The starting design is a nanobody modelled against a helical surface of prefoldin subunit 4 from Gamasina mites.

Target sequence: MTQTLSSDEVNITVEDQLQINQFARHNQNLQELEAAIKAKNEEVQKLQDAADELMLGEDEDQIPYKMGDVFIDLPSDEIQGRLDADKEELERQISEYKDQIAQLKARMTELKTTLYGKFGSNINLEA

Starting nanobody: QVQLVESGGGLVQAGDSLRLACAASGITLSDYSVGWFRQAPGKEREYIARIRADVGLTYYADSVKGRYTISRDNAKNTAYLQMNSLKPEDTANYYCAAGKNRFTSLSEESYDYWGQGTQVTVSS

Backbone model:
């Protein structure tokens, strides 16, 4: 069954509406993933800054390290190892999010081709 | 009460295929990201596949990419793991897990609910 929306004299089927909605959902997810990657990159930078500041200390004395809501004194080399592990985990998450973005962009490109092919200048899929 | 129940495991020969199922109750599985993990004897649990809530984006570990396919049947509230070209090193206890986090990471911490596992044994 075909359902037509005719506010601008453009005939849109139910299947077309589903594709338009799918594009919008993908674009929203893409924007959310990009924001999440930006936030994780900022955290990576904070970890790098902390590691750099730790290198300025030459002392093996206990250094306060935040674990959850509390601080625990740890040797500086143990803190460096924890910072490195945290950085590696964030970078792994960023890589997986980039894979999700690649999948979304591929789906969005297919939808753009289909919808612009059907509607030309009568539709705008640009954010 | 949320429950995930894996099924479909068994003893097979190298090169065979198996399909694992993860049947859910107490949640609507399509609202969750579903991950599959496996644990071989004496090894740490390995994250092998995920299908995301909502848009259904997939992830596969390099060790199974090209051989395993994750899917979901919303009408049956069930996720599946199709495993093809099985190797002896695929022998493991396989677990499904579900998590509400839309951007589920590759860690066990992203998953709220877990099944009890189903054994897959691949003989050479």
């Amino acid at each position: 069954m075909t359902q037509t929306l005719s506010s601008d004299e453009v005939n849109i089927t139910v299947e077309d509406q589903l594709q338009i909605n799918q594009f919008a959902r993908h674009n929203q997810n893409l924007q959310e993933l990009e924001a999440a990657i930006k936030a994780k990159n900022e955290e990576v930078q904070k970890l790098q800054d902390a590691a750099d500041e730790l290198m300025l200390g030459e002392d093996e004395d206990q250094i306060p390290y935040k674990m959850g809501d509390v601080f625990i004194d740890l040797p500086s080399d143990e803190i460096q190892g924890r910072l490195d592990a945290d950085k590696e985990e964030l970078e792994r998450q960023i890589s997986e999010y980039k894979d999700q973005i690649a999948q979304l962009k591929a789906r969005m490109t297919e939808l753009k081709t289909t919808l612009y092919g059907k509607f030309g200048s009568n539709i705008n899929l640009e954010a | 009460q949320v429950q995930l129940v894996e099924s479909g495991g068994g003893l097979v020969q190298a090169g065979d295929s198996l399909r694992l199922a993860c049947a859910a109750s107490g949640i609507t599985l399509s609202d969750y990201s579903v991950g599959w993990f496996r644990q071989a004897p004496g090894k740490e649990r390995e994250y092998i596949a995920r299908i995301r809530a909502d848009v259904g984006l997939t992830y596969y570990a390099d060790s199974v990419k090209g051989r395993y396919t994750i899917s979901r049947d919303n009408a049956k509230n069930t996720a599946y793991l199709q495993m093809n070209s099985l190797k002896p090193e695929d022998t493991a206890n396989y677990y499904c897990a579900a998590g509400k986090n839309r951007f589920t990471s590759l860690s066990e911490e992203s998953y709220d609910y877990w099944g009890q596992g189903t054994q897959v044994t691949v003989s050479s």

Residues are numbered sequentially along each chain, not by an antibody scheme. All structures and outcomes here are computed, and nothing has been measured in a lab.

In CDR2, Leu57 lies against target Gln100, Gln103 and Leu104, while Arg50 and Asp54 form salt bridges with target Glu96 and Arg25, respectively. In CDR3, Phe103 rests on target Glu32, Leu33 and Tyr97, and Arg102 pairs with that same glutamate.

## Variant 1

Leu57Ser shortens the side chain lying against target Gln100, Gln103 and Leu104. The result is a large predicted loss, so the starting design remains the current lead. No reliable pose emerges, but serine probably cannot replace leucine's nonpolar packing on this helix.

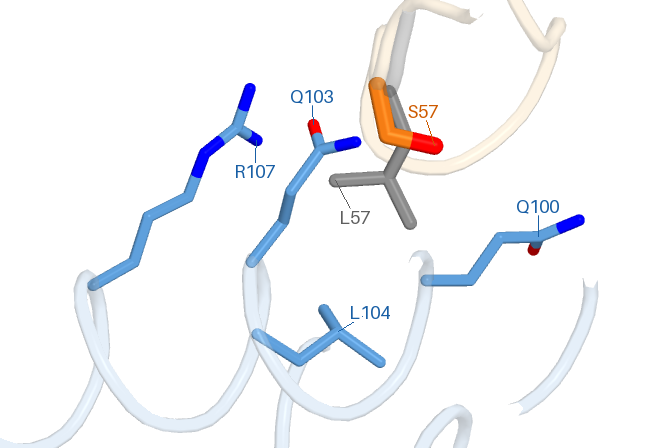
Leu57Ser overlaid on the earlier pose near target Gln100, Gln103 and Leu104, with the old side chain gray, the new one orange and target residues blue. These views use one predicted model apiece and draw its polar contacts as dashes; the text counts only contacts that most of the models share.

## Variant 2

Leu57Lys + Phe103Leu changes the same leucine and the ring resting on target Glu32, Leu33 and Tyr97. The pair is computed to be highly unfavorable and is dropped. Its placement is uncertain; a charge at one packing site and a smaller side chain at the other could both hurt.

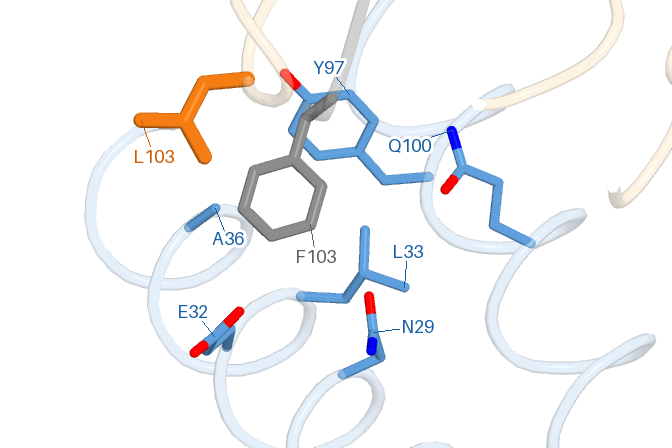
Phe103Leu overlaid on the earlier pose near target Glu32, Leu33 and Tyr97.

## Variant 3

In Gly56Asp + Ser105Thr + Leu106Gly, the old glycine grazes target Arg107, the serine grazes target Gln93, and the leucine leans on target Arg92 and Glu96. The combination is expected to enhance affinity and becomes the current lead.

Thr105 settles against target Glu96 and Tyr97, while Asp56 and Gly106 make backbone hydrogen bonds to target Arg107 and Glu96, respectively. Binder Tyr47 and Tyr59 also reach that glutamate, although Arg50 loses its salt bridge to it. Removing the leucine may let the helix sit closer, but no swap is tested alone.

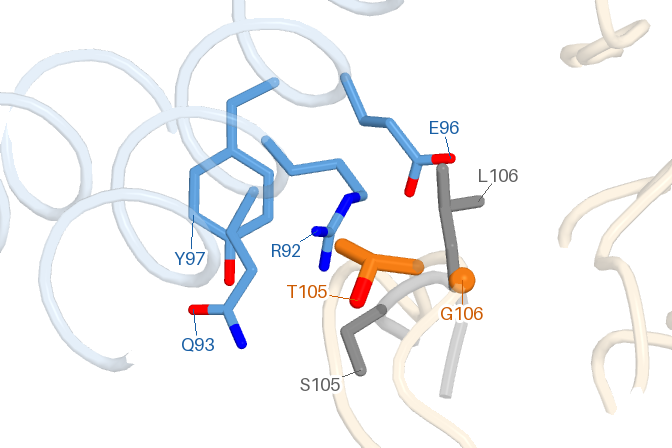
Leu106Gly and Ser105Thr beside target Arg92, Gln93, Glu96 and Tyr97.

## Variant 4

Arg50Phe + Tyr59Leu + Thr105Ser replaces an arginine skimming target Gln100, a tyrosine against target Glu96, and a threonine against target Glu96 and Tyr97. By the score it is far inferior, and the lead stands. With no dependable pose, one can only suggest that losing polar partners and packing around the glutamate is costly.

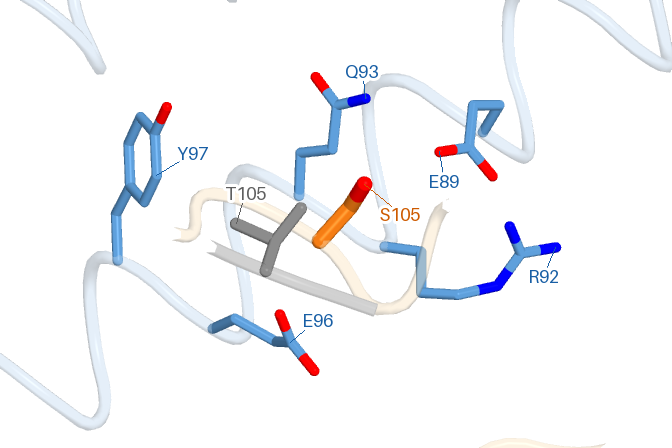
Thr105Ser superimposed on the earlier pose near target Gln93, Glu96 and Tyr97.

## Variant 5

Thr104Gln lengthens a CDR3 residue in marginal contact with target Glu96 and Gln100. This single swap is computed to be favorable and is carried forward. Gln104 gains a backbone hydrogen bond to target Gln100, so the benefit may come from how the loop sits once the branched threonine is gone.

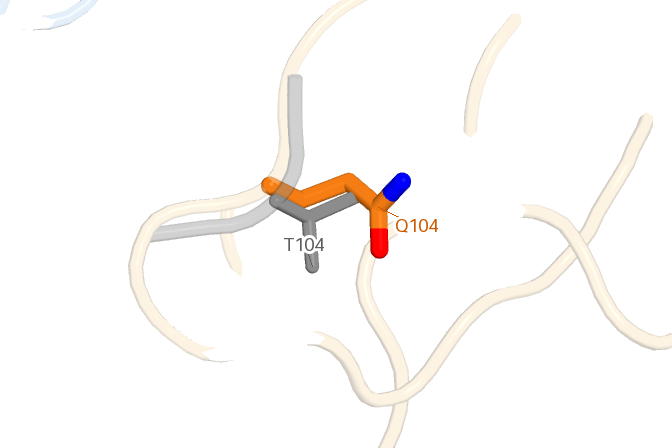
Thr104Gln, with no target residue near enough to be drawn.

## Variant 6

Arg52Gln + Phe103Ser alters an arginine hydrogen-bonded to target Asn29 and Gln100, and the ring touching target Glu32, Leu33, Ala36 and Tyr97. A much weaker binder is expected, and neither swap is kept. Gln52 retains only the Gln100 bond, and Ser103 hardly reaches the target. New contacts elsewhere apparently cannot offset these losses.

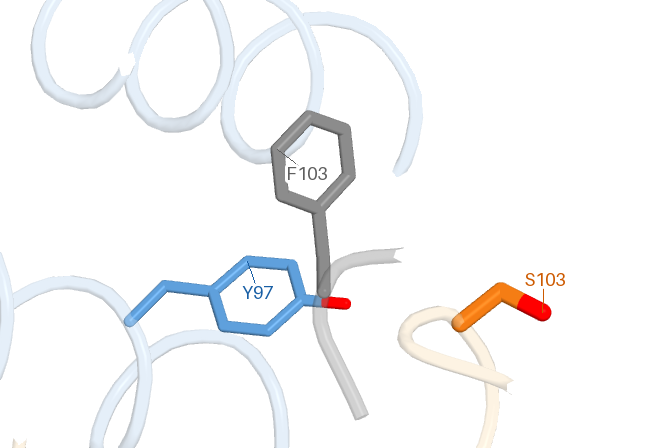
Phe103Ser near target Tyr97, with the old binder overlaid on the new pose.

## Variant 7

Thr58Arg + Thr105Gln + Ser107Arg enlarges three small residues. Thr58 has a backbone hydrogen bond to target Gln103, Thr105 nestles against target Gln93, Glu96 and Tyr97, and Ser107 hydrogen-bonds to target Glu89 and Gln93. The predicted loss is large, leaving the lead unchanged. Crowding is plausible, but there is no trustworthy pose to show where.

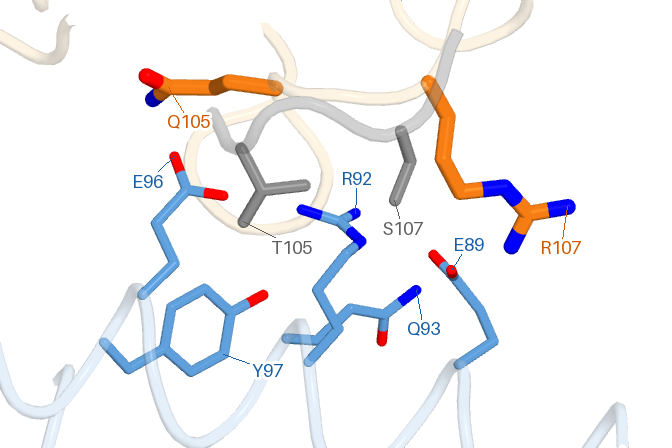
Thr105Gln and Ser107Arg with target Glu89, Gln93, Glu96 and Tyr97.

## Variant 8

Thr105Met changes only the threonine against target Gln93, Glu96 and Tyr97. It is expected to reduce affinity sharply and is set aside. Methionine touches target Gln100 in place of Gln93, while binder Gln104 loses its backbone bond and Tyr47 its packing against target Glu96. The longer side chain seems to unsettle its neighbors.

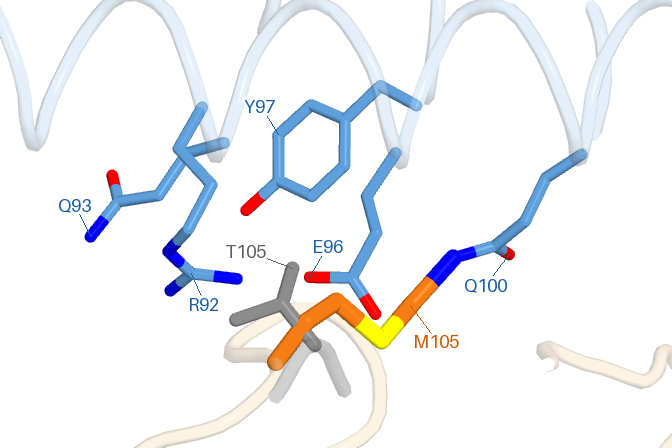
Thr105Met among target Gln93, Glu96, Tyr97 and Gln100.

## Variant 9

Arg52Asn + Ser107Arg replaces the arginine bonded to target Asn29 and Gln100 and the serine bonded to target Glu89 and Gln93. The pair brings a predicted gain and becomes the current lead.

Asn52 keeps the Gln100 bond, and binder Arg102 and Phe103 take up contact with target Asn29, although Val55 loses a backbone bond. The binder's new Arg107 lies along target Glu89 and Gln93, where its positive charge may suit the nearby acid. Either swap could supply the gain, and variant 7's loss now looks more attributable to its threonine swaps.

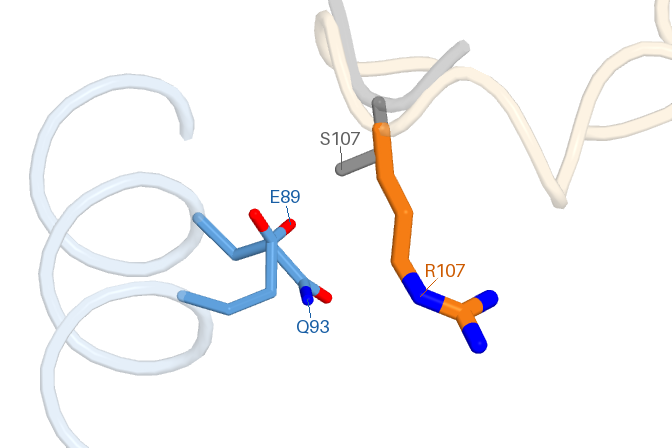
Ser107Arg next to target Glu89 and Gln93.

## Variant 10

Tyr59Phe + Phe103Met edits the tyrosine on target Glu96 and the ring on target Asn29, Glu32, Leu33 and Tyr97. The score rates it far inferior, so the lead holds. Most contacts survive, though Met103 misses target Asn29 and binder Arg107 leaves target Glu89. These modest changes do not readily explain so large a drop.

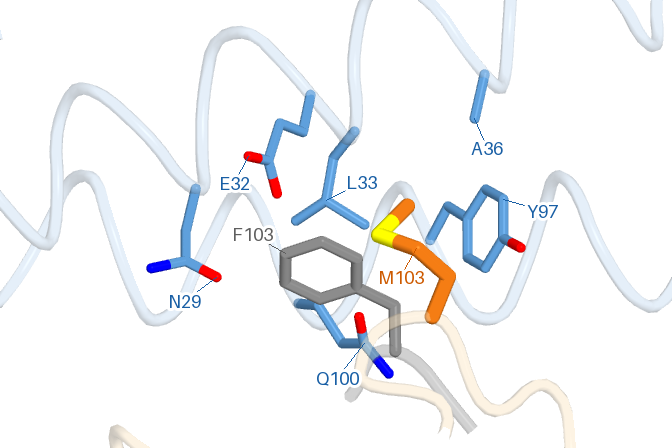
Phe103Met beside target Asn29, Glu32, Leu33 and Tyr97.

## Variant 11

Leu57Thr + Tyr59Arg exchanges the leucine on target Gln100, Gln103 and Leu104 and the tyrosine on target Glu96. It is computed to be strongly unfavorable and is discarded. The binder cannot be placed with confidence. Threonine may be too short and polar for the leucine's site, though the arginine could also contribute.

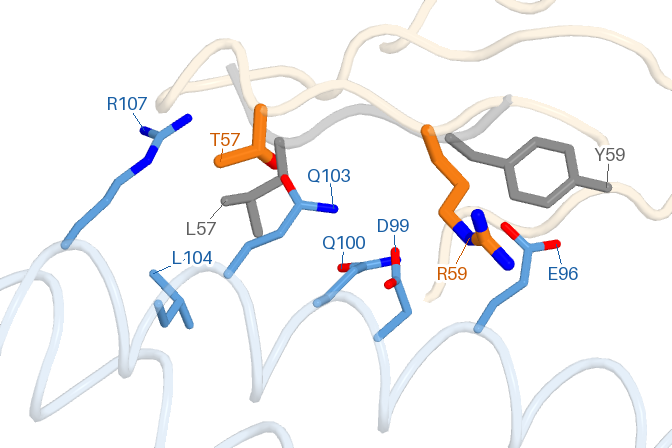
Leu57Thr and Tyr59Arg overlaid on the earlier pose near target Glu96, Gln100, Gln103 and Leu104.

## Variant 12

Val55Asp + Gln104Thr + Glu108Ala changes a valine against target His26, the glutamine with a backbone bond to target Gln100, and a glutamate with no lasting target contact. A large predicted loss keeps the lead in place.

Asp55 hydrogen-bonds to target Asn29 and Arg107, but the bond from position 104 disappears, as does binder Tyr47's packing on target Glu96. Undoing variant 5 probably accounts for part of the loss.

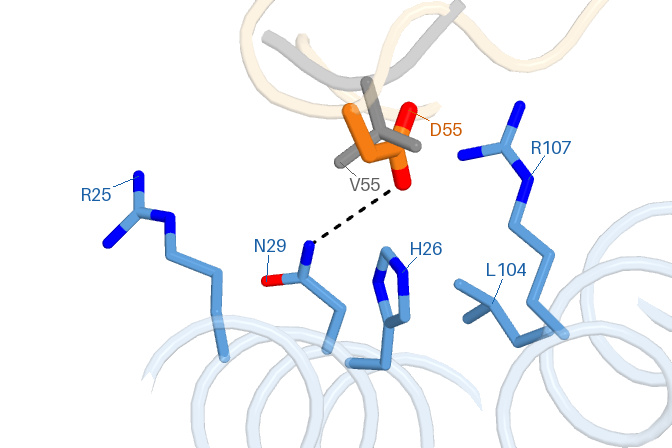
Val55Asp near target Arg25, His26, Asn29 and Arg107.

## Variant 13

Asp54Leu + Asp56Ala replaces two acids, one salt-bridged to target Arg25 and the other joined by a backbone bond to target Arg107. This variant is expected to bind much more weakly and is not retained. No convincing pose is found, but removing negative charge beside two target arginines is a likely cause.

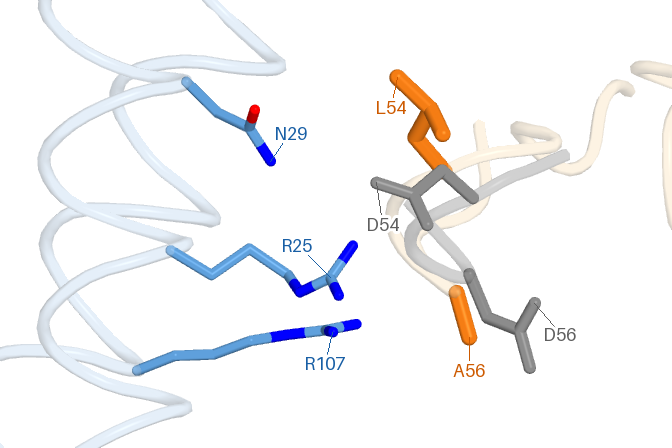
Asp54Leu and Asp56Ala superimposed on the earlier pose near target Arg25, Asn29 and Arg107.

## Variant 14

Leu57Asn + Phe103Trp alters the leucine on target Gln100, Gln103 and Leu104 and the ring on target Asn29, Glu32, Leu33 and Tyr97. It is far inferior by the score and goes no further. The binder shifts, bringing Asn57 to target Gln45 and Trp103 to a patch including target Leu47, Leu83 and Asp84. The move suggests that the pair fits the original site poorly.

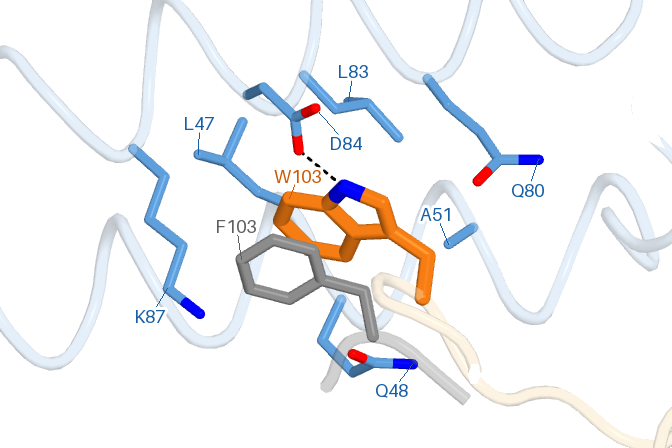
Phe103Trp near target Leu47, Leu83 and Asp84, with the old binder overlaid on the new pose.

## Variant 15

In Asp56Asn + Gly106Ser + Arg107Ser, the aspartate and glycine start with backbone bonds to target Arg107 and Glu96, respectively, and the arginine lies along target Glu89 and Gln93. The set is expected to reduce affinity and is not adopted.

Both backbone bonds persist and both serines add hydrogen bonds. However, target Glu96 loses its contacts with binder Tyr47 and its salt bridge with binder Arg50, which is present again in the current lead. Those partners may matter more than the added bonds.

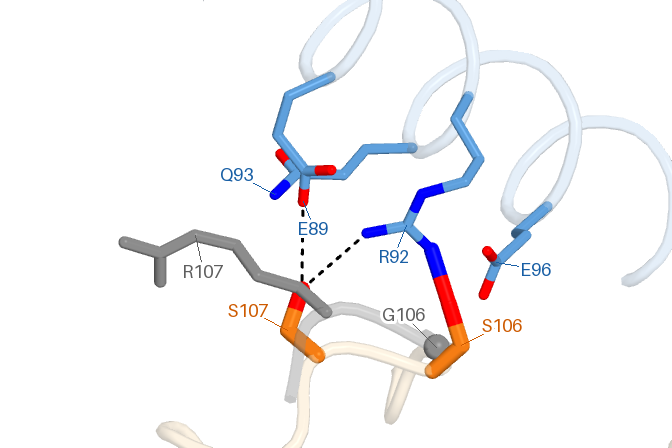
Arg107Ser and Gly106Ser beside target Glu89, Arg92, Gln93 and Glu96.

## Variant 16

Gly106Leu + Arg107Ser restores the starting residues in place of the glycine bonded to target Glu96 and the arginine along target Glu89 and Gln93. The predicted loss is large, and the lead is retained. Leu106 keeps the backbone bond and presses on Glu96, but binder Tyr47 and Arg50 lose their hold on it, and Ser107 finds no steady partner. Bulk at 106 may keep those residues from the glutamate.

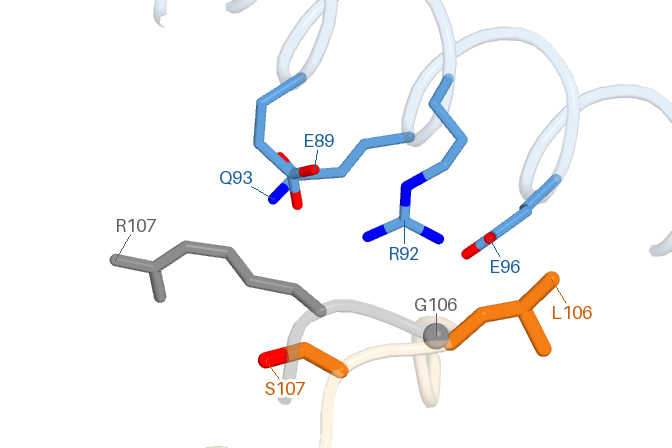
Gly106Leu and Arg107Ser with target Glu89, Arg92, Gln93 and Glu96.

## Variant 17

Thr105Gln + Arg107Asn replaces the threonine on target Gln93, Glu96 and Tyr97 and the arginine on target Glu89 and Gln93. Together the swaps are computed to be very unfavorable, and both are dropped. Gln105 adds a hydrogen bond to the backbone of target Gln93, but Asn107 only brushes target Arg92. Binder Tyr47 loses its packing on target Glu96, as with Thr105Met, again suggesting limited room at 105.

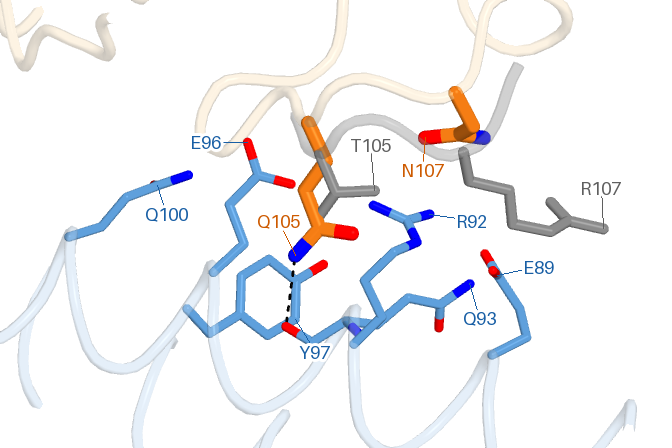
Thr105Gln and Arg107Asn near target Glu89, Arg92, Gln93, Glu96 and Tyr97.

## The resulting design

The best design overall is variant 9, carrying Arg52Asn + Gly56Asp + Thr104Gln + Ser105Thr + Leu106Gly + Ser107Arg. It is expected to be a much stronger binder than the start, although its modelled interface is only moderately confident.

Final nanobody: QVQLVESGGGLVQAGDSLRLACAASGITLSDYSVGWFRQAPGKEREYIARINADVDLTYYADSVKGRYTISRDNAKNTAYLQMNSLKPEDTANYYCAAGKNRFQTGREESYDYWGQGTQVTVSS

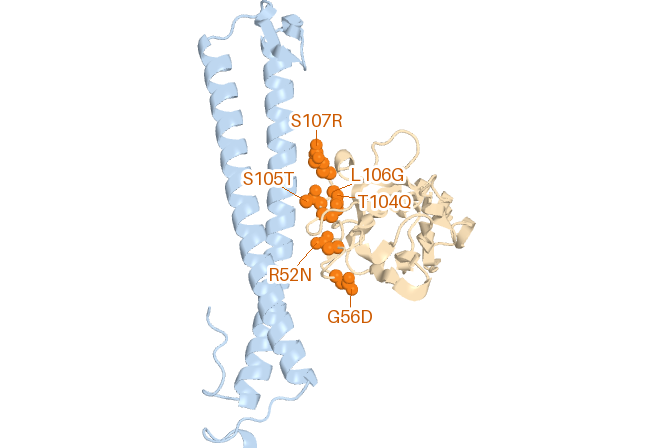
The whole final complex, with the target pale blue, the binder pale orange and side chains that differ from the start as orange spheres.

## What this target wants

The predictions favor two nonpolar anchors on the binder: Leu57 against target Gln100, Gln103 and Leu104, and Phe103 against target Leu33 and Tyr97. Every variant replacing either shows a large predicted loss, although Phe103 is never changed alone.

Around target Glu96, they favor a compact CDR3, with threonine at 105 and glycine at 106, which appears to leave room for binder Tyr47, Arg50 and Tyr59. Glutamine is preferred to threonine at 104. Elsewhere, the favored design sets Asp54 and Asp56 near target Arg25 and Arg107, and binder Arg102 and Arg107 near target Glu32 and Glu89, while Asn52 bonds to target Gln100. Support for this charge matching comes only from modelled contacts and combined swaps.

The predictions argue against polar residues at binder position 57, long side chains at 105, bulk at 106 and removal of both CDR2 acids at 54 and 56. Extra hydrogen bonds are a poor guide by themselves, since several variants gain them yet fare worse while loosening the contacts around target Glu96.